User: The target is methylthioribulose 1-phosphate dehydratase from Algiphilus: MGGLRSAPDSSIQELPIVNIAAITDQLISAGHLLHRRGWVPASGGNFSARLASDRLLVTSSGCHKGELSAADFMLVDMQGNAAEDTPRRASAESLLHCAIYRMDASAAAVLHTHSVPATVLSRALEAGVILRDYELLKILDGISTHEISVEIPIFDNDQNMTRLSTVIEEAMRQGRGRHGFLIRGHGLYAWGSSVAEARYRVEALEFLFDCEWQSQLGEARQQ

The starting design is a 63-residue minibinder: PPRDYSDAQAAEEREIFRELVRAALGSLDGVTPEAFDEGFQAMRAMSDEERMDFELLVLRAAH

Predicted starting complex, target first:
């Protein structure tokens, strides 16, 4: 019930019929692309899209995100509970998707990935990855110049997803993690107002993480 | 009393329904305009929750 009091984007109250077939195809295609980059190994990662203010389409637990079909998706509510009668189970990590959707009314798709650069950086740095003076920052929301520093915060991993989502929501309420965040030793969460926008933001962040990781390797060699 | 939001919205909803029928049946061959319209109105009469459940069920079965 907490989300109902947040006064979300008022432009959403009278939406037409959602094209679930198109959204499903978009998520499947995103999975193929992200898999080709090595960012969804094994059963790692999970994807969602917003169908309504209280309904999400989410990948089922245990599926390979590079081999998705429509059978691998399920409906959940904004509390992460199955919103249909199904044997399918959503990952407990769907609570992190719900947190993002509650804290950003413009979010319509959330992608969670496991890449090597993001994982390594999340273990090497304490509070966050500072991305400074990169052209590709302009892919992120509200950024029109390379002359900026952006923090991508790192949250400690926690198998209690209720507790972790609470930490993330509080940080986002205070203005942190609005461009994405990392979970230590785990992976990236990024989102956008469409599946395509979310995917572009994953690609941009992954390029920048690789740049940062390569820079740290260069600095270590010079010592 | 109008359930018609706008002509553009109605056209979009009909196209979504057309895609769903094609997924369920493999083609629109043999679907009369009358049967199509009846099915479309039935889908529009569903609650949003009922429709989401139905659409996903059809998509799963088409695979």
């Amino acid at each position: 019930m907490g989300g109902l009091r947040s006064a979300p984007d008022s432009s959403i109250q009278e939406l037409p019929i959602v094209n679930i077939a198109a959204i499903t195809d978009q998520l499947i295609s995103a999975g193929h692309l992200l898999h080709r980059r090595g960012w969804v190994p094994a059963s790692g990662g999970n994807f969602s899209a917003r169908l309504a203010s209280d309904r999400l389409l989410v990948t089922s637990s245990g599926c390979h995100k590079g081999e998705l079909s429509a059978a691998d998706f399920m409906l959940v509510d904004m509390q992460g509970n199955a919103a249909e009668d199904t044997p399918r189970r959503a990952s407990a990590e769907s609570l992190l998707h719900c947190a993002i959707y509650r804290m950003d009314a413009s979010a319509a798709a959330v992608l969670h990935t496991h890449s090597v650069p993001a994982t390594v950086l999340s273990r090497a740095l304490e509070a966050g990855v500072i991305l400074r003076d990169y052209e590709l920052l302009k892919i992120l929301d509200g950024i029109s110049t390379h002359e900026i520093s952006v923090e991508i915060p790192i949250f400690d991993n926690d198998q209690n997803m209720t507790r972790l989502s609470t930490v993330i929501e509080e940080a986002m309420r205070q203005g942190r993690g609005r461009h994405g965040f990392l979970i230590r030793g785990h992976g990236l969460y990024a989102w956008g107002s469409s599946v395509a926008e979310a995917r572009y933001r994953v690609e941009a962040l992954e390029f920048l993480f690789d740049c940062e990781w390569q820079s740290q390797l260069g600095e270590a060699r010079q010592q | 009393p109008p359930r018609d939001y706008s002509d553009a919205q109605a056209a979009e909803e009909r196209e979504i329904f057309r895609e769903l029928v094609r997924a369920a049946l493999g083609s629109l061959d043999g679907v009369t305009p009358e049967a199509f319209d009846e099915g479309f109105q039935a889908m529009r009469a569903m609650s949003d929750e009922e429709r989401m459940d139905f659409e996903l069920l059809v998509l799963r079965a088409a695979h």

What is the site like?

Model: It spans the target's loop from Glu14 to Asn19, the helix that follows, strand residues including Leu51, Arg55, Leu57 and Phe73 to Leu75, and stretches around Ala70 and Glu84. Every structure and every effect on binding here comes from computation, not measurement.

User: Does H63T strengthen, weaken or preserve binding?

Model: Preserves it, by this estimate. Neither histidine nor threonine at the binder's loop end yields a reliable placement on the target, so there are no contacts to compare. The starting design remains the parent, the best so far, on which the next round builds.

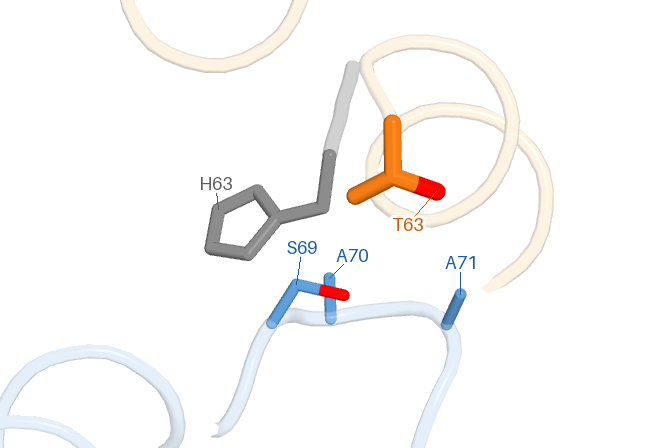
H63T near target Ser69, Ala70 and Ala71, with the old side chain gray, the new one orange and target residues blue. Throughout, dashed lines are the polar contacts of just the one model drawn; a bond that most other predictions lack is treated as absent in the text.

User: Does the D53K variant bind less or more avidly than the parent?

Model: Far more avidly, as predicted, and it becomes the parent. The binder now takes a definite position, with Lys53 in its third helix resting against target Glu84. An aspartate there would plausibly repel that glutamate, so removing the acid may matter more than adding the lysine.

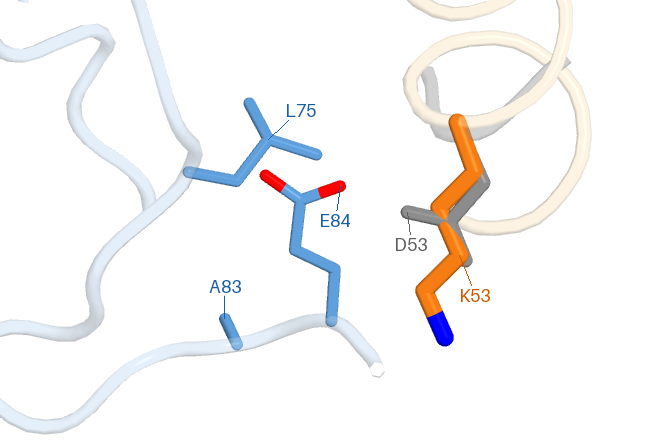
D53K with target Leu75, Ala83 and Glu84.

User: Would Q9E make a stronger or a weaker candidate?

Model: Neither; it is predicted to be equivalent, and the parent stays. Both side chains, in the binder's first helix, lie against target Ile17. Glutamate also puts a negative charge near target Glu14, apparently at little cost.

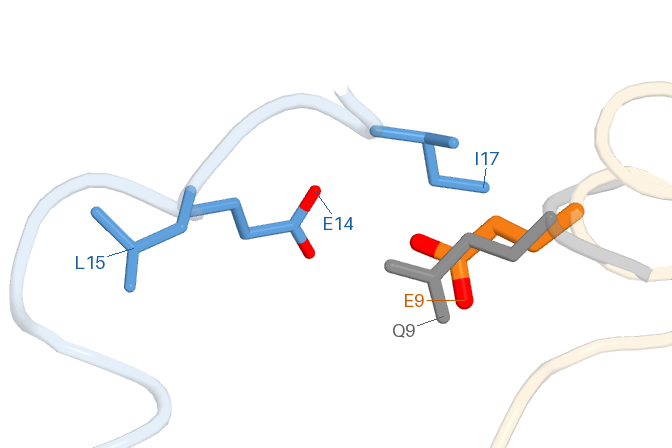
Q9E with target Glu14, Leu15 and Ile17.

User: What is your best estimate for A23R with H63S?

Model: They greatly strengthen predicted binding, and both carry forward. In the first helix, Ala23 has no lasting contact, whereas Arg23 forms a salt bridge with target Asp25. At the binder's end, His63 grazes target Ser69, while Ser63 sits against target Ala70. Binder Ser6 and Glu55 gain hydrogen bonds to target Glu14 and the Ile20 backbone respectively, and binder Glu19 loses one to target Asn19. The salt bridge is a likely contributor, but this round cannot separate the mutations.

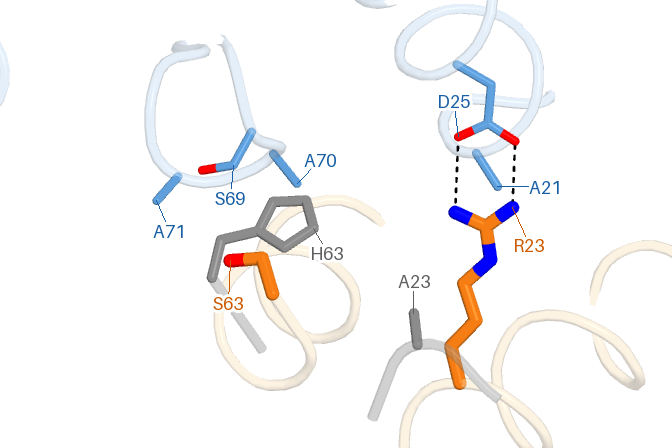
A23R and H63S with target Ala21, Asp25, Ser69 and Ala70.

User: With E13L and E49D, is binding less or more avid?

Model: More avid, by the prediction, making this the new parent. Binder Glu13 only brushes target Ile17, while leucine settles against it, a natural hydrophobic pairing. In the third helix, either acid at position 49 bridges to target Arg55. Binder Arg3 also gains a hydrogen bond to the target's Leu15 backbone. The contacts point toward the leucine, though neither mutation is tested alone.

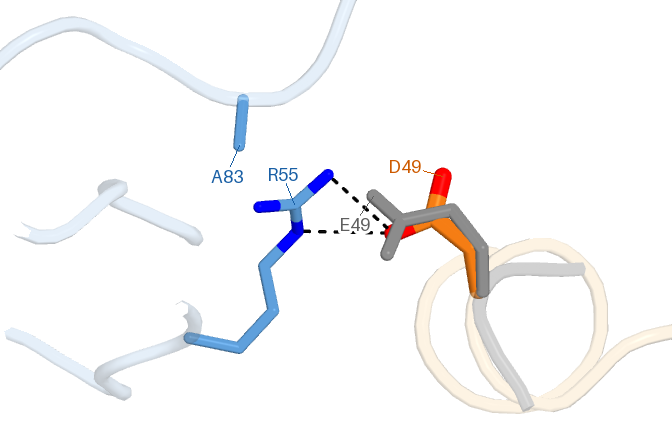
E49D with target Arg55 and Ala83.

User: Would Q9E with D49E be stronger or weaker?

Model: Neither, in the model, so the parent stays. Glu9 keeps touching target Ile17 but lacks the hydrogen bond that Gln9 now makes to the target's Leu15 backbone. Glu49 retains the bridge to target Arg55. Binder Arg3 loses contacts with target Leu15 and Pro16, and binder Glu12 leaves target Ile17, suggesting that this edge is forgiving.

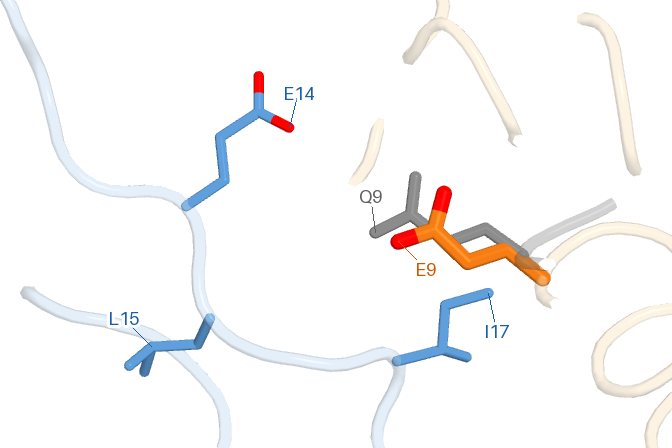
Q9E beside target Glu14, Leu15 and Ile17.

User: Do M52I and E55S strengthen, weaken or preserve binding?

Model: Preserve it, by this estimate, and neither is kept. In the third helix, Met52 touches target Ile20, Leu51 and Arg55; isoleucine, also hydrophobic, trades Arg55 for Leu75. Binder Ser55 meets target Ile20 as the glutamate does. Binder Lys53 leaves target Glu84 and nears the positive target Arg55, and binder Leu56 loses target Phe73, with no evident net penalty.

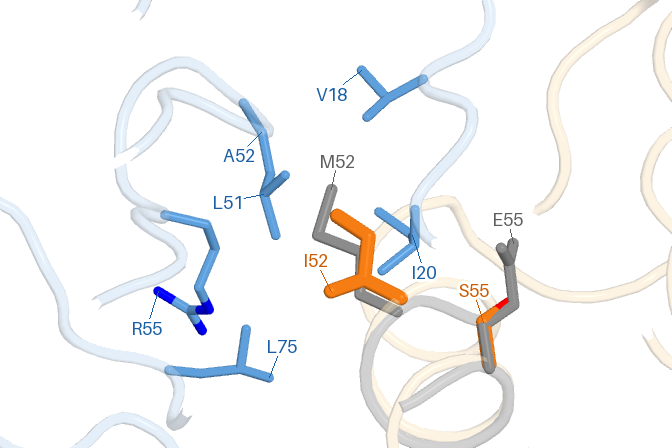
M52I and E55S with target Ile20, Leu51, Arg55 and Leu75.

User: Does the variant with E12Q and D49A bind less or more avidly?

Model: About equally, as computed, leaving the parent in place. Binder Glu12 leans on target Ile17, while glutamine bonds to that residue's backbone and touches target Pro16. Ala49 gives up the salt bridge to target Arg55. Binder Ile16 gains target Ile17, and binder Arg3 lets go of the target loop. The bridge is either dispensable or offset by the gains.

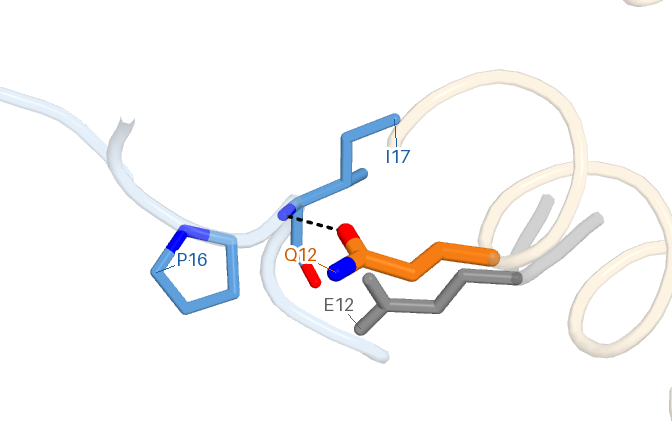
E12Q with target Pro16 and Ile17.

User: Would Q9N with R60Q be a stronger or a weaker candidate?

Model: Far weaker, by the prediction, and it is set aside. The variant has no dependable placement. In the parent, Arg60 of the third helix forms a salt bridge with target Glu84, bonds to the target's Phe73 backbone, and lies against target Ala71 and Arg88, despite the latter's like charge. Glutamine lacks its charge and reach. Asparagine may also be too short for Gln9's bond to target Leu15, but position 9 tolerates glutamate, so I suspect the lost arginine.

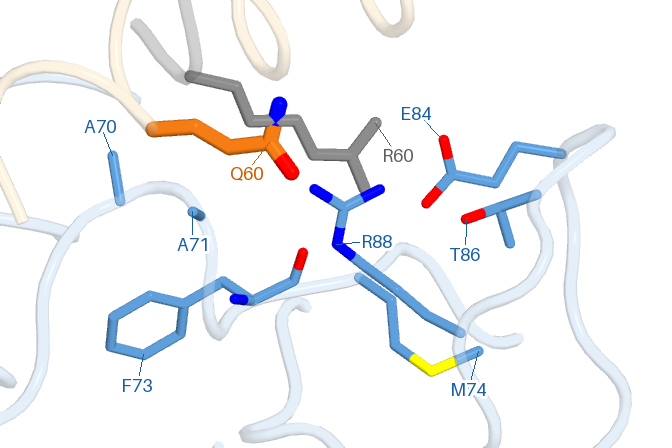
R60Q laid onto the parent's pose, with target Ala71, Phe73, Glu84 and Arg88.

User: What is your estimate for I16M with R23H?

Model: They weaken predicted binding, so the parent stays. Binder Met16 keeps isoleucine's contact with target Asn19 and adds target Ile17. His23, shorter than arginine and mostly uncharged, only skims target Ala21 and Asp25, and binder Glu12 loses target Ile17. The missing salt bridge to Asp25 is the likeliest cause.

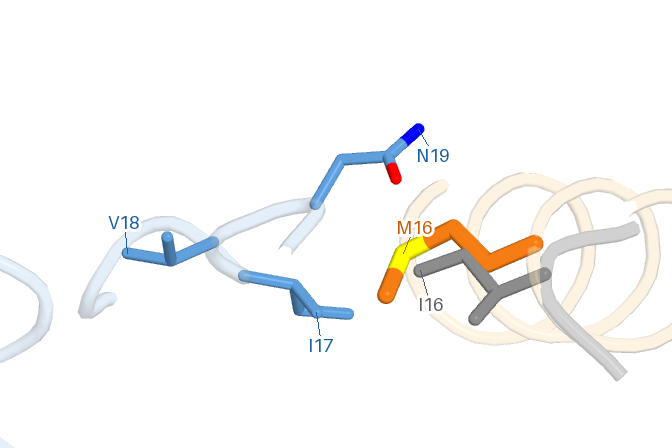
I16M with target Ile17, Val18 and Asn19.

User: Is binding less or more avid with L59A and R60D?

Model: Far less avid, as modelled, and both are dropped. No convincing complex emerges. The parent's Leu59 covers target Ile20 and Ala21, which the small alanine would do poorly. Aspartate at binder position 60 would put an acid where arginine pairs with target Glu84. Either mutation could be responsible, although both replacements of Arg60 accompany a large decline.

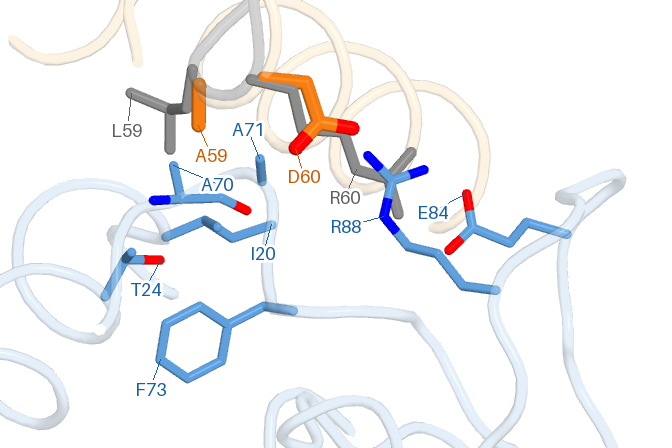
L59A and R60D laid onto the parent's pose, with target Ile20, Phe73, Glu84 and Arg88.

User: Would I16V with M52F be stronger or weaker?

Model: Neither; the prediction is about level, and the parent stays. Binder Val16 touches target Asn19 as isoleucine does. Phe52 keeps methionine's partners and adds target Val18, Ala52 and Leu75. Binder Glu12 gains a bond to the target's Ile17 backbone, while binder Arg3 loses its hold on the loop. There seems to be room for a ring, but broader contact brings no net advantage here.

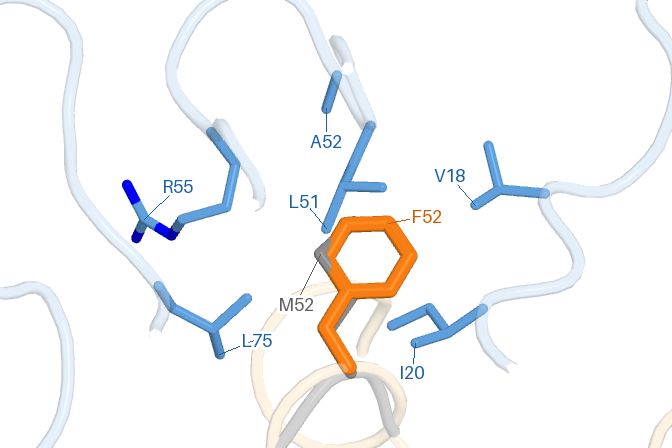
M52F with target Val18, Ile20, Leu51, Ala52, Arg55 and Leu75.

User: Do L56Y and L59K strengthen, weaken or preserve binding?

Model: Weaken it greatly, by this estimate, and neither is kept. The binder can no longer be placed reliably. In the parent's third helix, Leu56 nestles among target Leu57, Phe73, Met74 and Leu75, and Leu59 covers target Ile20 and Ala21. Tyrosine may be too bulky or polar for the first patch, and lysine would bring a charge to the second. Their shares cannot be separated.

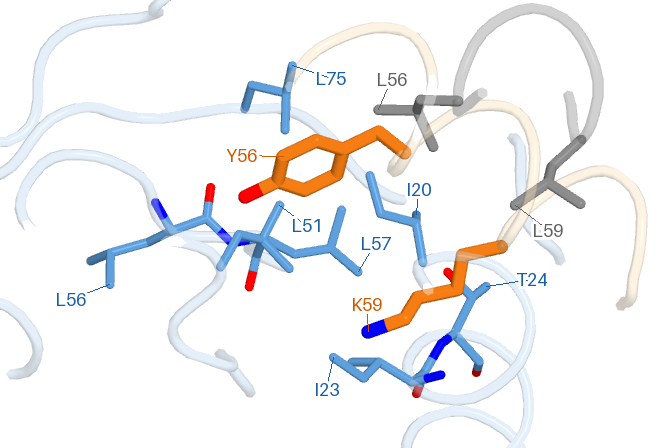
L56Y and L59K laid onto the parent's pose, with target Ile20, Thr24, Leu57 and Leu75.

User: Does the Q9R variant bind less or more avidly?

Model: About equally, in the model, so the parent stays. Arginine preserves glutamine's bond to the target's Leu15 backbone and its contact with target Ile17, and also reaches target Glu14. Binder Ile16 picks up target Ile17 as binder Arg3 releases the loop. Position 9 appears to accept either charge.

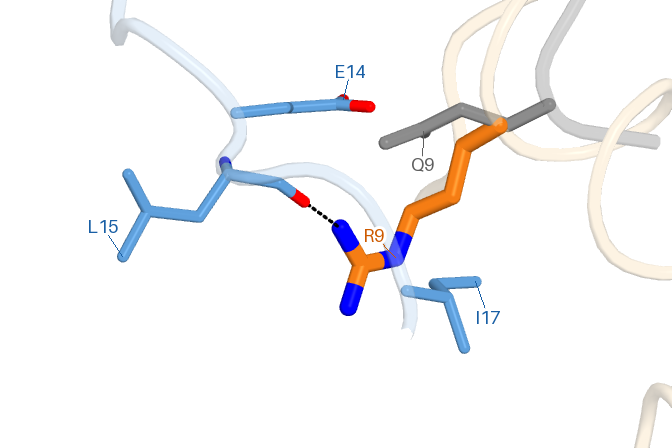
Q9R with target Glu14, Leu15 and Ile17.

User: Would R3E make a stronger or a weaker candidate?

Model: Neither; it is computed to be equivalent and is not kept. Arg3, in the binder's opening loop, bonds to the backbones of target Leu15 and Pro16 and rests on Leu15, whereas glutamate finds no lasting partner. Binder Glu12 and Ile16 gain contacts with target Ile17, which may compensate.

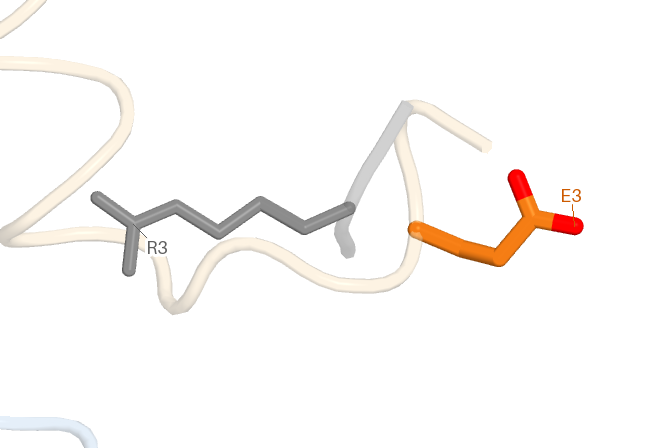
R3E with the old binder laid onto the new pose and no target residue close enough to draw.

User: What is your best estimate for R3L with L56K?

Model: Predicted binding weakens sharply, and the parent stays. The variant finds no clear position. Leucine cannot make the side-chain hydrogen bonds of binder Arg3, but R3E loses those harmlessly. That points to binder Lys56, which would bury a charge against target Leu57, Phe73, Met74 and Leu75.

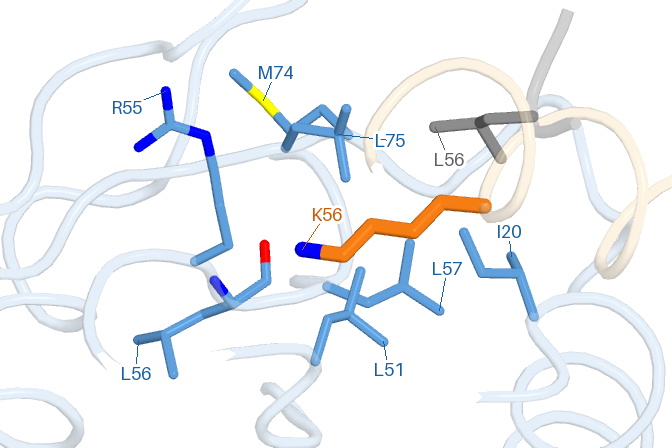
L56K laid onto the parent's pose, with target Leu51, Leu57, Met74 and Leu75.

User: Is binding less or more avid with S6T and L56K?

Model: Far less avid, as predicted, and neither carries forward. Again the placement is uncertain. Ser6, in the binder's opening loop, scarcely meets target Glu14, and threonine is a mild change. With L56K shared by two large declines, replacing leucine with a charge at that hydrophobic patch is the probable cause.

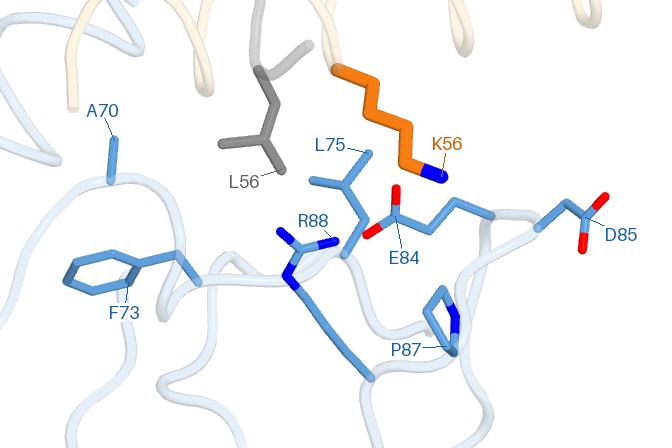
L56K laid onto the parent's pose, with target Phe73, Leu75, Glu84 and Arg88.

User: Which design comes out best overall?

Model: The one carrying E13L, A23R, E49D, D53K and H63S, which has a confidently modelled interface and is predicted to bind far better than the start: PPRDYSDAQAAELREIFRELVRRALGSLDGVTPEAFDEGFQAMRAMSDDERMKFELLVLRAAS

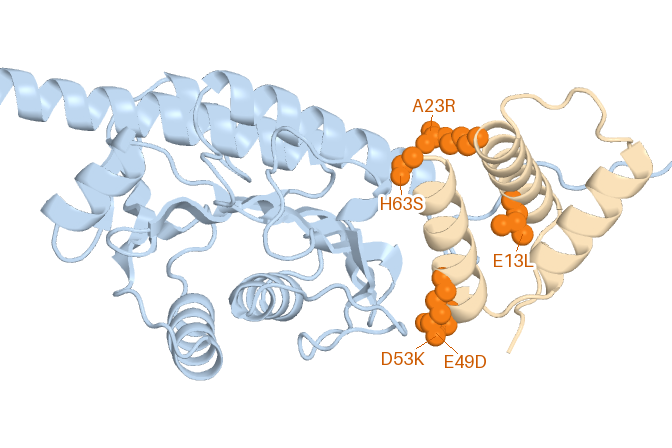
The whole final complex, with the target pale blue, the binder pale orange and side chains that differ from the start as orange spheres.

User: What does this target want from a binder?

Model: The predictions favor a hydrophobic center flanked by matched charges. On the binder's third helix, that means Leu56 against target Leu57 and Phe73 to Leu75, Leu59 over target Ile20 and Ala21, and a nonpolar residue at 52, where methionine, isoleucine and phenylalanine all fit. They favor Arg60 reaching target Glu84 and the Phe73 backbone, and lysine over aspartate at 53. On the first helix, they favor Arg23 opposite target Asp25 and probably Leu13 against target Ile17. Of these preferences, only the one at 53 rests on a single mutation; the rest are inferred from pairs.

Binder positions 3, 9, 12, 49 and 55 look more permissive. The predictions argue against an acid at 53, replacing the arginine at 23 or 60, shrinking or charging Leu59, and putting a charged or bulky polar side chain at 56.